Designing a nanobody against a Bacillus C1q domain protein

The target is a C1q domain protein from the Bacillus cereus group: MSYYYCKYCDDYKKKEHKCSKNHDKYCDKKNQINVKVDCCCGNKNDPSVRASGFNATSNEDQRISASTLVDVLYQMEQFDYDNEYNPATSTFTAKTAGLYIFNPSIVFNPDNEDVPLSIALALFINNELFTRGIDTEYHARSPQFIGFVVKDTVIVQLNAGDQVKVRVFSPQSGVIAESTSTSFSAGRFPSPA

The starting binder is a nanobody, numbered sequentially along its chain: QVQLVESGGGSVQAGGSLRLSCAASGTTIRRYNMGWFRQAPGKEREGVAALLRLPNKAYYADSVKGRFTVSLDNAKNTVYLQMNSLKPEDTALYYCAAQKVTGDDNELTDDADYWGQGTQVTVSA

Modelled complex:
Amino acid sequence: MSYYYCKYCDDYKKKEHKCSKNHDKYCDKKNQINVKVDCCCGNKNDPSVRASGFNATSNEDQRISASTLVDVLYQMEQFDYDNEYNPATSTFTAKTAGLYIFNPSIVFNPDNEDVPLSIALALFINNELFTRGIDTEYHARSPQFIGFVVKDTVIVQLNAGDQVKVRVFSPQSGVIAESTSTSFSAGRFPSPA
Amino acid sequence: QVQLVESGGGSVQAGGSLRLSCAASGTTIRRYNMGWFRQAPGKEREGVAALLRLPNKAYYADSVKGRFTVSLDNAKNTVYLQMNSLKPEDTALYYCAAQKVTGDDNELTDDADYWGQGTQVTVSA
């Protein structure tokens, strides 16, 4: 008379059986055959949460001209979870609307060490200036090997298809150094589409 | 639906000062090159002052350099033109203009994207 259904085994067991849990073994077959879903599956897995994020770095020194707005090149993709970054154009294209964080960074070696460094690191969306970036004024006279790290953190709401890239402006010429600190990265927050 | 509205024009004696204001709505001015143009009767419209956003630098026509100052207040979303040591030759209709900053275009020209209606400045001898 005394059978009981062990939902961990997905089978009828006699009373002396110890029902032990195993999600692969004991999940209700209803999840497998379209009956009501056992809530033990996917509480923390929202299928709408997209893995979105990339990181790219420079792979060579990039010389820049004085008083010229210049695209920053981040040509070495370290990872790109949803193929949203194009290293050939150094451009991120959001596949879905949402709230994104961007972390542009450069290492800059100005040609003239005798004047204060002034450089703007700017984020452009759809080829239009979004943030002027940081007007960074450095007074360093580093003895020769130390570049200036210029970086920003920008949180922005994007639409699907929005294109994001990094540009710099420096009153003086110099070099954006090849470096792991010359990097561009982003991620998408869990957010409404 | 970006709108620019100028104010602060009027009549003044030579050597006097005026401050023009340009209130923007429908966008934030910190993403635009902003500036002032003027047109005297019978003359072509000319650039007076421009504030470029990269690297946040002001530029002036030679005829006003040292006398005029362009500035902005991001919190009020407003651009200003301070005009000092005014001359009768400064008599004109003054326009506020805004031009988008793009990767290929970082300037303020007669082809600016948005214009105000203008405010009259009259300088009497």
């Amino acid at each position: 008379m005394s059978y009981y259904y062990c939902k961990y085994c997905d089978d009828y067991k006699k009373k002396e059986h110890k029902c032990s849990k195993n999600h692969d073994k004991y999940c209700d077959k209803k999840n497998q055959i379209n009956v009501k879903v056992d809530c033990c599956c996917g509480n923390k897995n929202d299928p709408s949460v997209r893995a979105s994020g990339f990181n790219a770095t420079s792979n060579e020194d990039q010389r820049i001209s004085a008083s010229t707005l210049v695209d920053v090149l981040y040509q070495m993709e370290q990872f790109d979870y949803d193929n949203e970054y194009n290293p050939a154009t150094s451009t991120f294209t959001a596949k879905t609307a949402g709230l994104y964080i961007f972390n542009p960074s450069i290492v800059f070696n100005p040609d003239n060490e005798d004047v204060p460094l002034s450089i703007a690191l700017a984020l452009f969306i759809n080829n239009e200036l979004f943030t002027r970036g940081i007007d960074t004024e450095y007074h360093a006279r580093s003895p020769q090997f130390i570049g200036f790290v210029v970086k920003d953190t920008v949180i922005v709401q994007l639409n699907a298809g929005d294109q994001v890239k990094v540009r710099v402006f420096s009153p003086q010429s110099g070099v954006i150094a090849e470096s792991t600190s010359t990097s561009f990265s982003a991620g998408r927050f869990p957010s409404p589409a | 639906q970006v709108q620019l509205v100028e104010s602060g024009g009027g009549s003044v004696q030579a050597g006097g000062s005026l401050r023009l204001s340009c209130a923007a709505s429908g966008t934030t001015i910190r993403r635009y090159n902003m500036g002032w143009f003027r047109q005297a009767p019978g003359k072509e419209r000319e650039g007076v002052a421009a504030l470029l956003r990269l690297p946040n630098k002001a530029y002036y026509a030679d005829s006003v350099k040292g006398r005029f100052t362009v500035s902005l207040d991001n919190a009020k979303n407003t651009v200003y033109l301070q005009m000092n040591s005014l001359k009768p030759e400064d008599t004109a209709l003054y326009y506020c203009a805004a031009q988008k900053v793009t990767g290929d275009d970082n300037e303020l020209t007669d082809d600016a994207d948005y214009w105000g209606q203008g405010t009259q400045v009259t300088v009497s001898a």

All structures and outcomes here are computed by a structural model and remain unverified by experiment.

1. Problem: The binder's Arg30, in CDR1, only grazes the target's Leu129. What does R30K do? Solution: The modelled interaction is essentially unchanged, so the starting design stays. Lysine keeps the positive charge and the faint contact, probably too peripheral for the swap to matter.

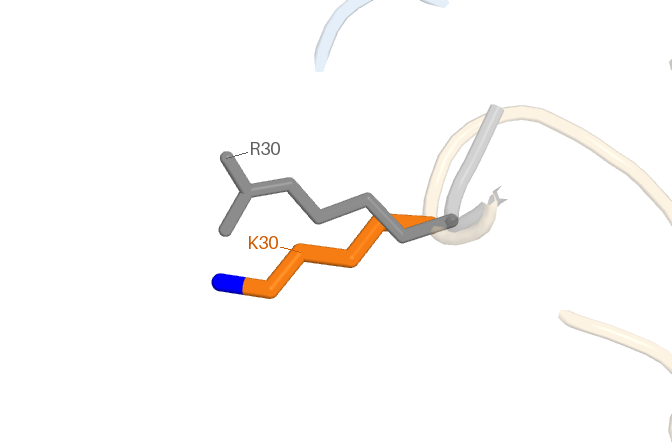
R30K, with no target residue near enough to draw; close-ups show old side chains in gray, new ones in orange and target residues in blue. Here and below, any dashes link polar atoms that lie close in one sampled model; the text goes by what most predictions agree on, which may be fewer bonds.

2. Problem: In CDR2, the binder's Leu54 rests against the target's Leu69, Ala122, Phe124, Leu129 and Arg132. How does L54T fare? Solution: The modelled interaction gets much weaker, and the nanobody has no reliable placement. Threonine is shorter and more polar, and likely covers this mostly hydrophobic patch poorly.

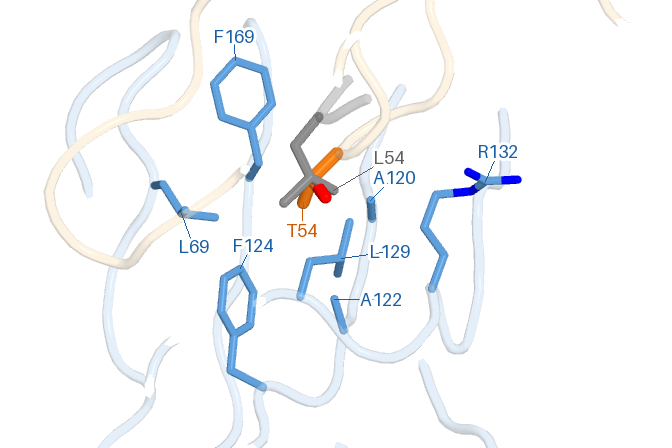
L54T beside the target's Leu69, Ala122, Phe124, Leu129 and Arg132.

3. Problem: The binder's Asn56, also in CDR2, lies against the target's Arg132. What happens with N56Y? Solution: This mutation weakens the modelled interaction. Tyrosine still touches Arg132, but the binder's Leu54 loses the target's Leu69, and its Arg53 moves away from Arg132. The bulky ring may displace the loop.

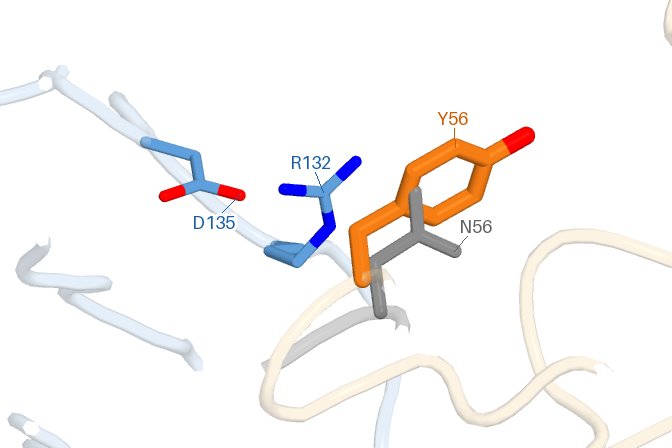
N56Y with the target's Arg132 and Asp135.

4. Problem: Besides Asn56's contact with Arg132, the binder has Val101 in CDR3, which touches the target's Phe124 and Leu129 and shares a backbone hydrogen bond with the latter. What if N56E and V101N come together? Solution: The modelled interaction is far weaker, with no dependable pose. A polar asparagine may suit those hydrophobic neighbours badly, though either mutation could be responsible.

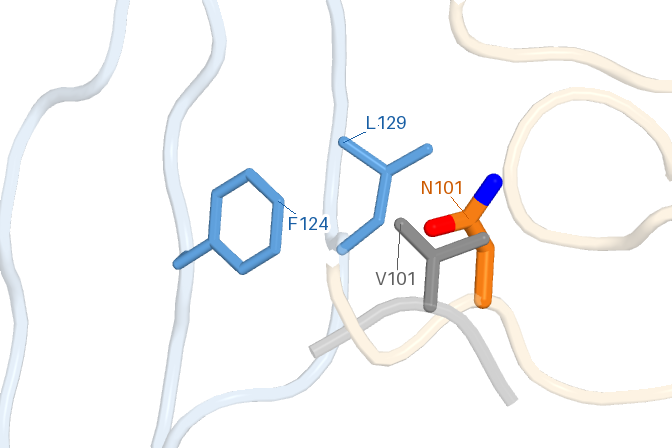
V101N beside the target's Phe124 and Leu129.

5. Problem: The binder's Asn106, in CDR3, has no lasting contact with the target. Does N106I change anything? Solution: The modelled interaction gets stronger, making this the best design so far. Isoleucine meets the target's Phe169, and the pose shifts. The binder's Arg53 now touches Leu129, while its Asn56 and Asp104 hydrogen-bond to the target's Arg132 and Asn127, respectively. Its Leu54 and Val101 both let go of Phe124. The new hydrophobic contact plausibly helps, though the rearrangement may contribute too.

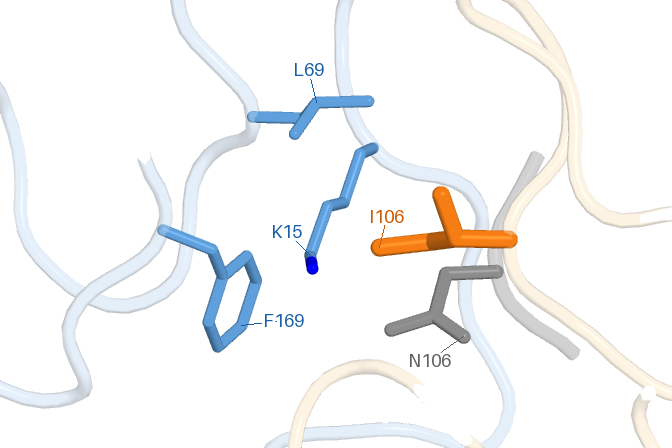
N106I near the target's Lys15, Leu69 and Phe169, with the old binder laid onto the new pose.

6. Problem: The binder's Arg53, in CDR2, touches the target's Leu129 and sits near the similarly charged Arg132. What comes of R53Y? Solution: The modelled interaction weakens sharply, and no convincing pose emerges. Removing the charge repulsion is evidently not enough; perhaps the rigid ring cannot fit where flexible arginine does.

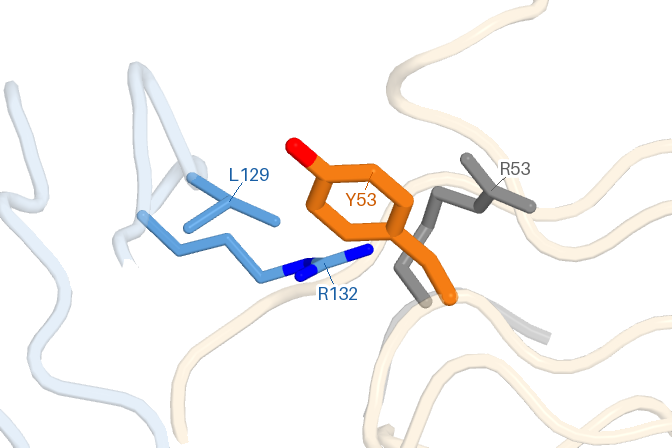
R53Y with the target's Leu129 and Arg132.

7. Problem: The binder's Leu54 now contacts the target's Leu69, Arg132 and Phe169. What is the effect of L54F? Solution: A stronger modelled interaction makes this variant the best design so far. Phenylalanine keeps those partners and adds Ala122, Phe124 and Leu129. The pose shifts again, taking the binder's Arg53 away from the charge of Arg132 and costing two hydrogen bonds: Asn56 to the target's Arg132, and Gly103 to the backbone of its Asn127. Fuller coverage of the hydrophobic patch seems to outweigh those losses.

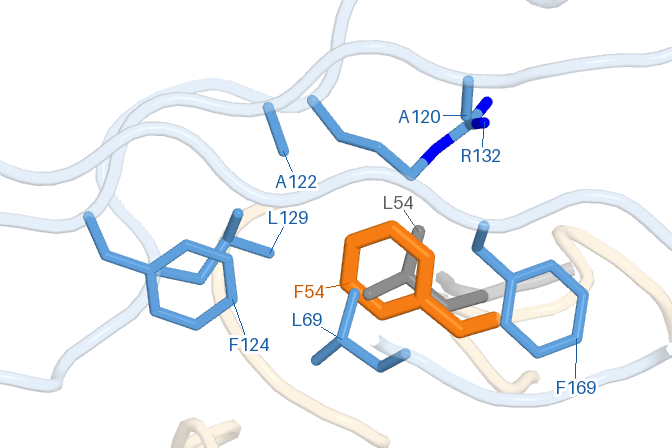
L54F among the target's Leu69, Ala122, Phe124, Leu129, Arg132 and Phe169.

8. Problem: The binder's Pro55, in CDR2, sits against the target's Phe169. How does P55L play out? Solution: The modelled interaction becomes much weaker, and the pose is uncertain. Leucine is hydrophobic too, but proline restricts the backbone, which may hold the neighbouring Phe54 in position.

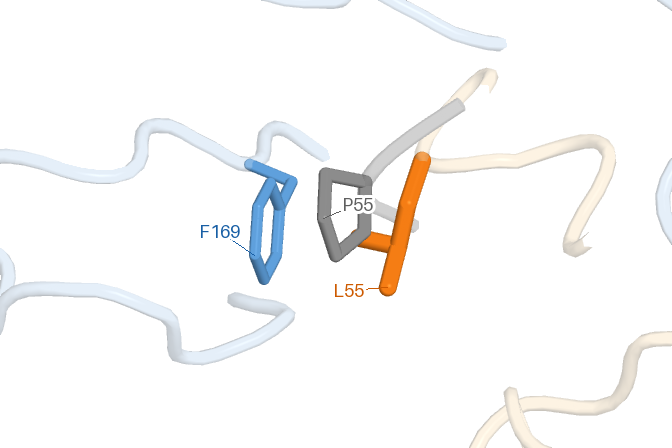
P55L next to the target's Phe169.

9. Problem: The binder's Phe54 spans the hydrophobic patch, and its Ile106 now touches the target's Leu69. What do F54Y and I106V do together? Solution: They greatly weaken the modelled interaction. Valine still reaches Leu69, whereas tyrosine keeps Leu69, Arg132 and Phe169 but loses Ala122, Phe124 and Leu129. That suggests the hydroxyl is hard to bury here, although the smaller valine may share the blame.

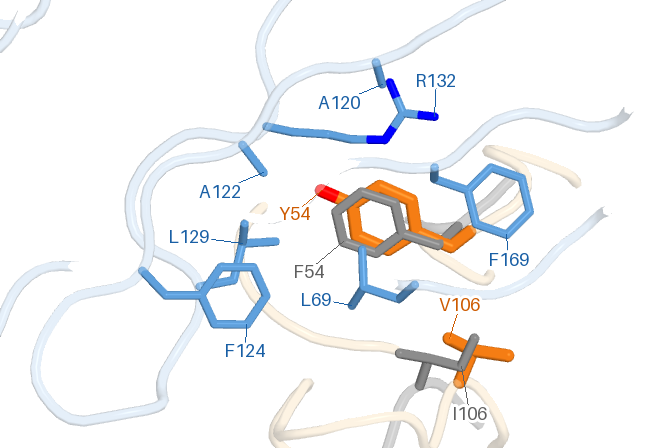
F54Y and I106V, with target residues including Leu69, Ala122, Phe124, Leu129 and Phe169.

10. Problem: With the binder's Pro55 still against the target's Phe169, what does P55I do? Solution: The result is a far weaker modelled interaction and no trustworthy pose. Two hydrophobic replacements have now fared alike, pointing to the shape of proline as the useful feature.

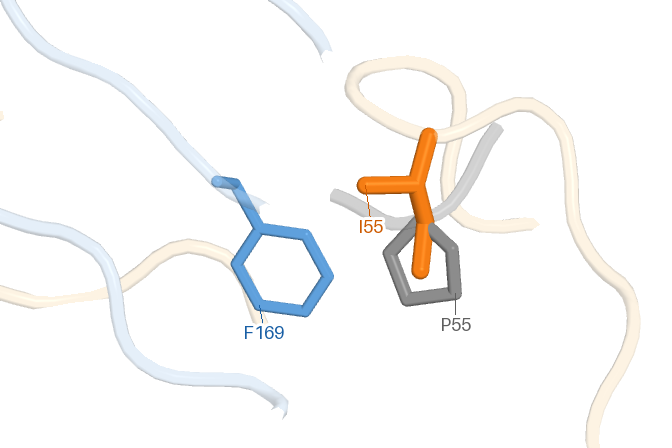
P55I next to the target's Phe169.

11. Problem: The binder's Asn56 still leans on the target's Arg132. How does N56L compare? Solution: The modelled interaction holds about level, and asparagine stays. Leucine, similar in size, makes the same contact, so a polar side chain appears unnecessary here.

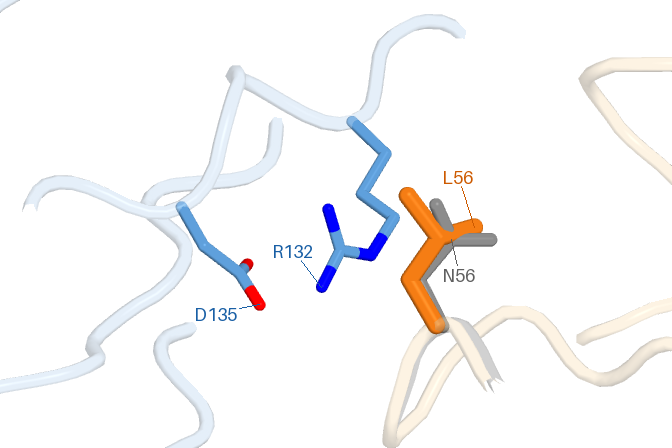
N56L with the target's Arg132 and Asp135.

12. Problem: The binder's Phe54 touches the target's Leu69, Ala122, Phe124, Leu129, Arg132 and Phe169. What follows from F54M? Solution: The modelled interaction gets considerably weaker. Methionine reaches Ala120 and retains Ala122 and Arg132, but loses both leucines and both phenylalanines. A slender, flexible chain probably cannot replace the broad face of a ring.

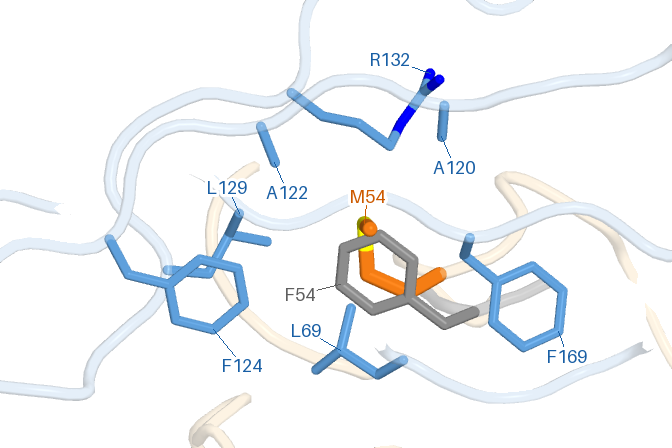
F54M among the target's Leu69, Ala120, Ala122, Phe124, Leu129, Arg132 and Phe169.

13. Problem: The binder's Arg30 just brushes the target's Leu129, and its Asp105, in CDR3, has no consistent partner. What happens with R30N and D105N? Solution: The modelled interaction strengthens, and both mutations enter the best design so far. Asn30 still only brushes Leu129, and Asn105 finds no regular partner. The contacts do not explain the gain, and neither mutation can be credited alone.

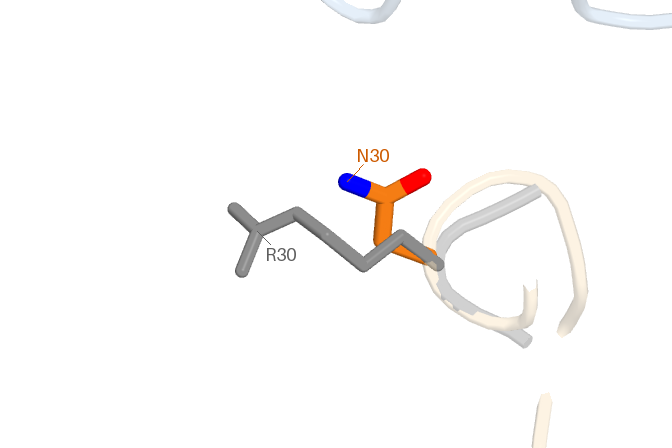
R30N, with no target residue near enough to draw.

14. Problem: The binder's Arg31, in CDR1, lies against the target's Phe130 and hydrogen-bonds to its backbone. Where does R31Y lead? Solution: It leads to a weaker modelled interaction. Tyrosine keeps both contacts and adds the target's Thr131, while the binder's Gly103 regains its bond to the backbone of Asn127. These contacts leave the decline unexplained, though arginine's charge or flexibility might matter.

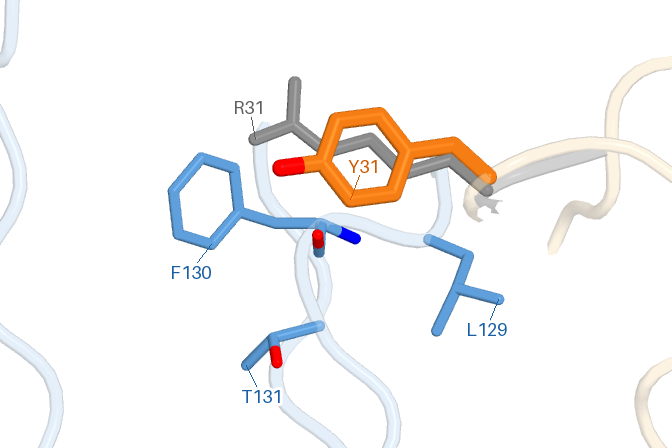
R31Y beside the target's Leu129, Phe130 and Thr131.

15. Problem: Given that the binder's Asn56 touches the target's positively charged Arg132, what does N56D do? Solution: There is little change in the modelled interaction, so asparagine is kept. Aspartate preserves the contact and forms a salt bridge with Arg132. The cost of stripping water from the charges may cancel their attraction.

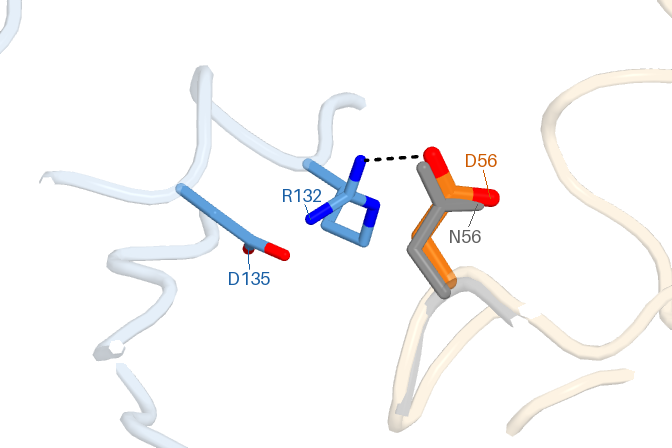
N56D with the target's Arg132 and Asp135.

16. Problem: The binder's Asn30 grazes the target's Leu129, while its Arg31 contacts and hydrogen-bonds to Phe130. How do N30Y and R31S fare as a pair? Solution: The modelled interaction gets weaker. Tyr30 touches the target's Thr131 and hydrogen-bonds to the backbone of Arg132. Ser31 bonds to the backbone of Leu129 in place of Phe130, and the binder's Gly103 again pairs with the backbone of Asn127. Losing arginine could be the cost, as with R31Y, but the two mutations cannot be separated.

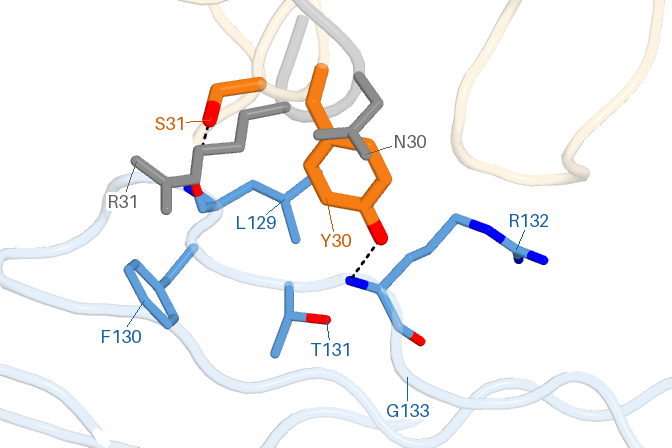
N30Y and R31S along the target's Leu129 to Gly133.

17. Problem: The binder's Phe54 now touches the target's Ala120 as well as Leu69, Ala122, Phe124, Leu129, Arg132 and Phe169. What does F54A do? Solution: The modelled interaction is much weaker. Alanine touches only Phe169, and the binder's Arg53 loses a backbone hydrogen bond with the target's Arg132 while nearing its positive charge. A lone methyl group presumably leaves most of the patch uncovered.

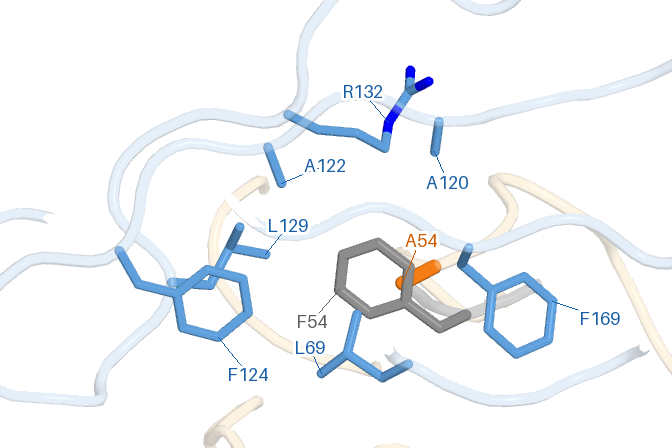
F54A among the target's Leu69, Ala120, Ala122, Phe124, Leu129, Arg132 and Phe169.

The best design overall is variant 13, carrying R30N, L54F, D105N and N106I. Its modelled interaction is far stronger than the starting design's, and its interface is predicted with confidence.

Its sequence is: QVQLVESGGGSVQAGGSLRLSCAASGTTINRYNMGWFRQAPGKEREGVAALLRFPNKAYYADSVKGRFTVSLDNAKNTVYLQMNSLKPEDTALYYCAAQKVTGDNIELTDDADYWGQGTQVTVSA

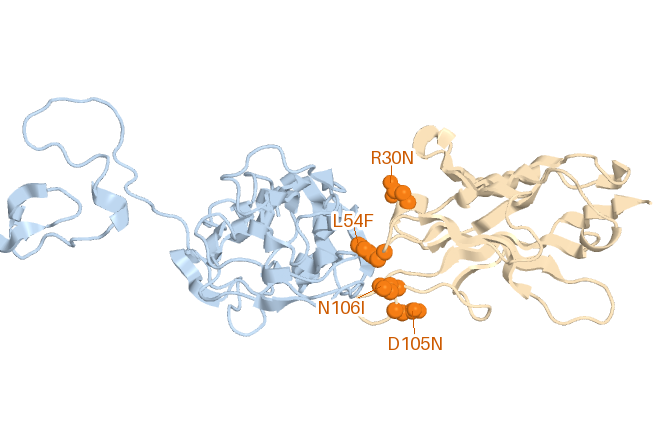
The final complex, with the target in pale blue, the binder in pale orange and side chains that differ from the start as orange spheres.

What does this target want? Above all, the predictions favor a broad, nonpolar ring at binder position 54, where phenylalanine covers the target's Leu69, Ala120, Ala122, Phe124, Leu129, Arg132 and Phe169. They also favor proline at 55 against Phe169, a hydrophobic isoleucine at 106 against Leu69 and Phe169, and arginines at 31 and 53, by Phe130 and Leu129 respectively. Asparagines at 30 and 105 are favored as a pair, while position 56 accepts asparagine, aspartate or leucine.

In CDR3, Val101 and Gly103 make backbone hydrogen bonds with the target's Leu129 and Asn127, Thr102 touches Asn127, and Lys100 forms a salt bridge with Glu128. None was changed alone, so their side-chain preferences remain open.

The predictions argue against small, polar or flexible replacements for Phe54, leucine or isoleucine at 55, and tyrosine at 31, 53 or 56. An extra contact or salt bridge does not by itself ensure stronger predicted binding.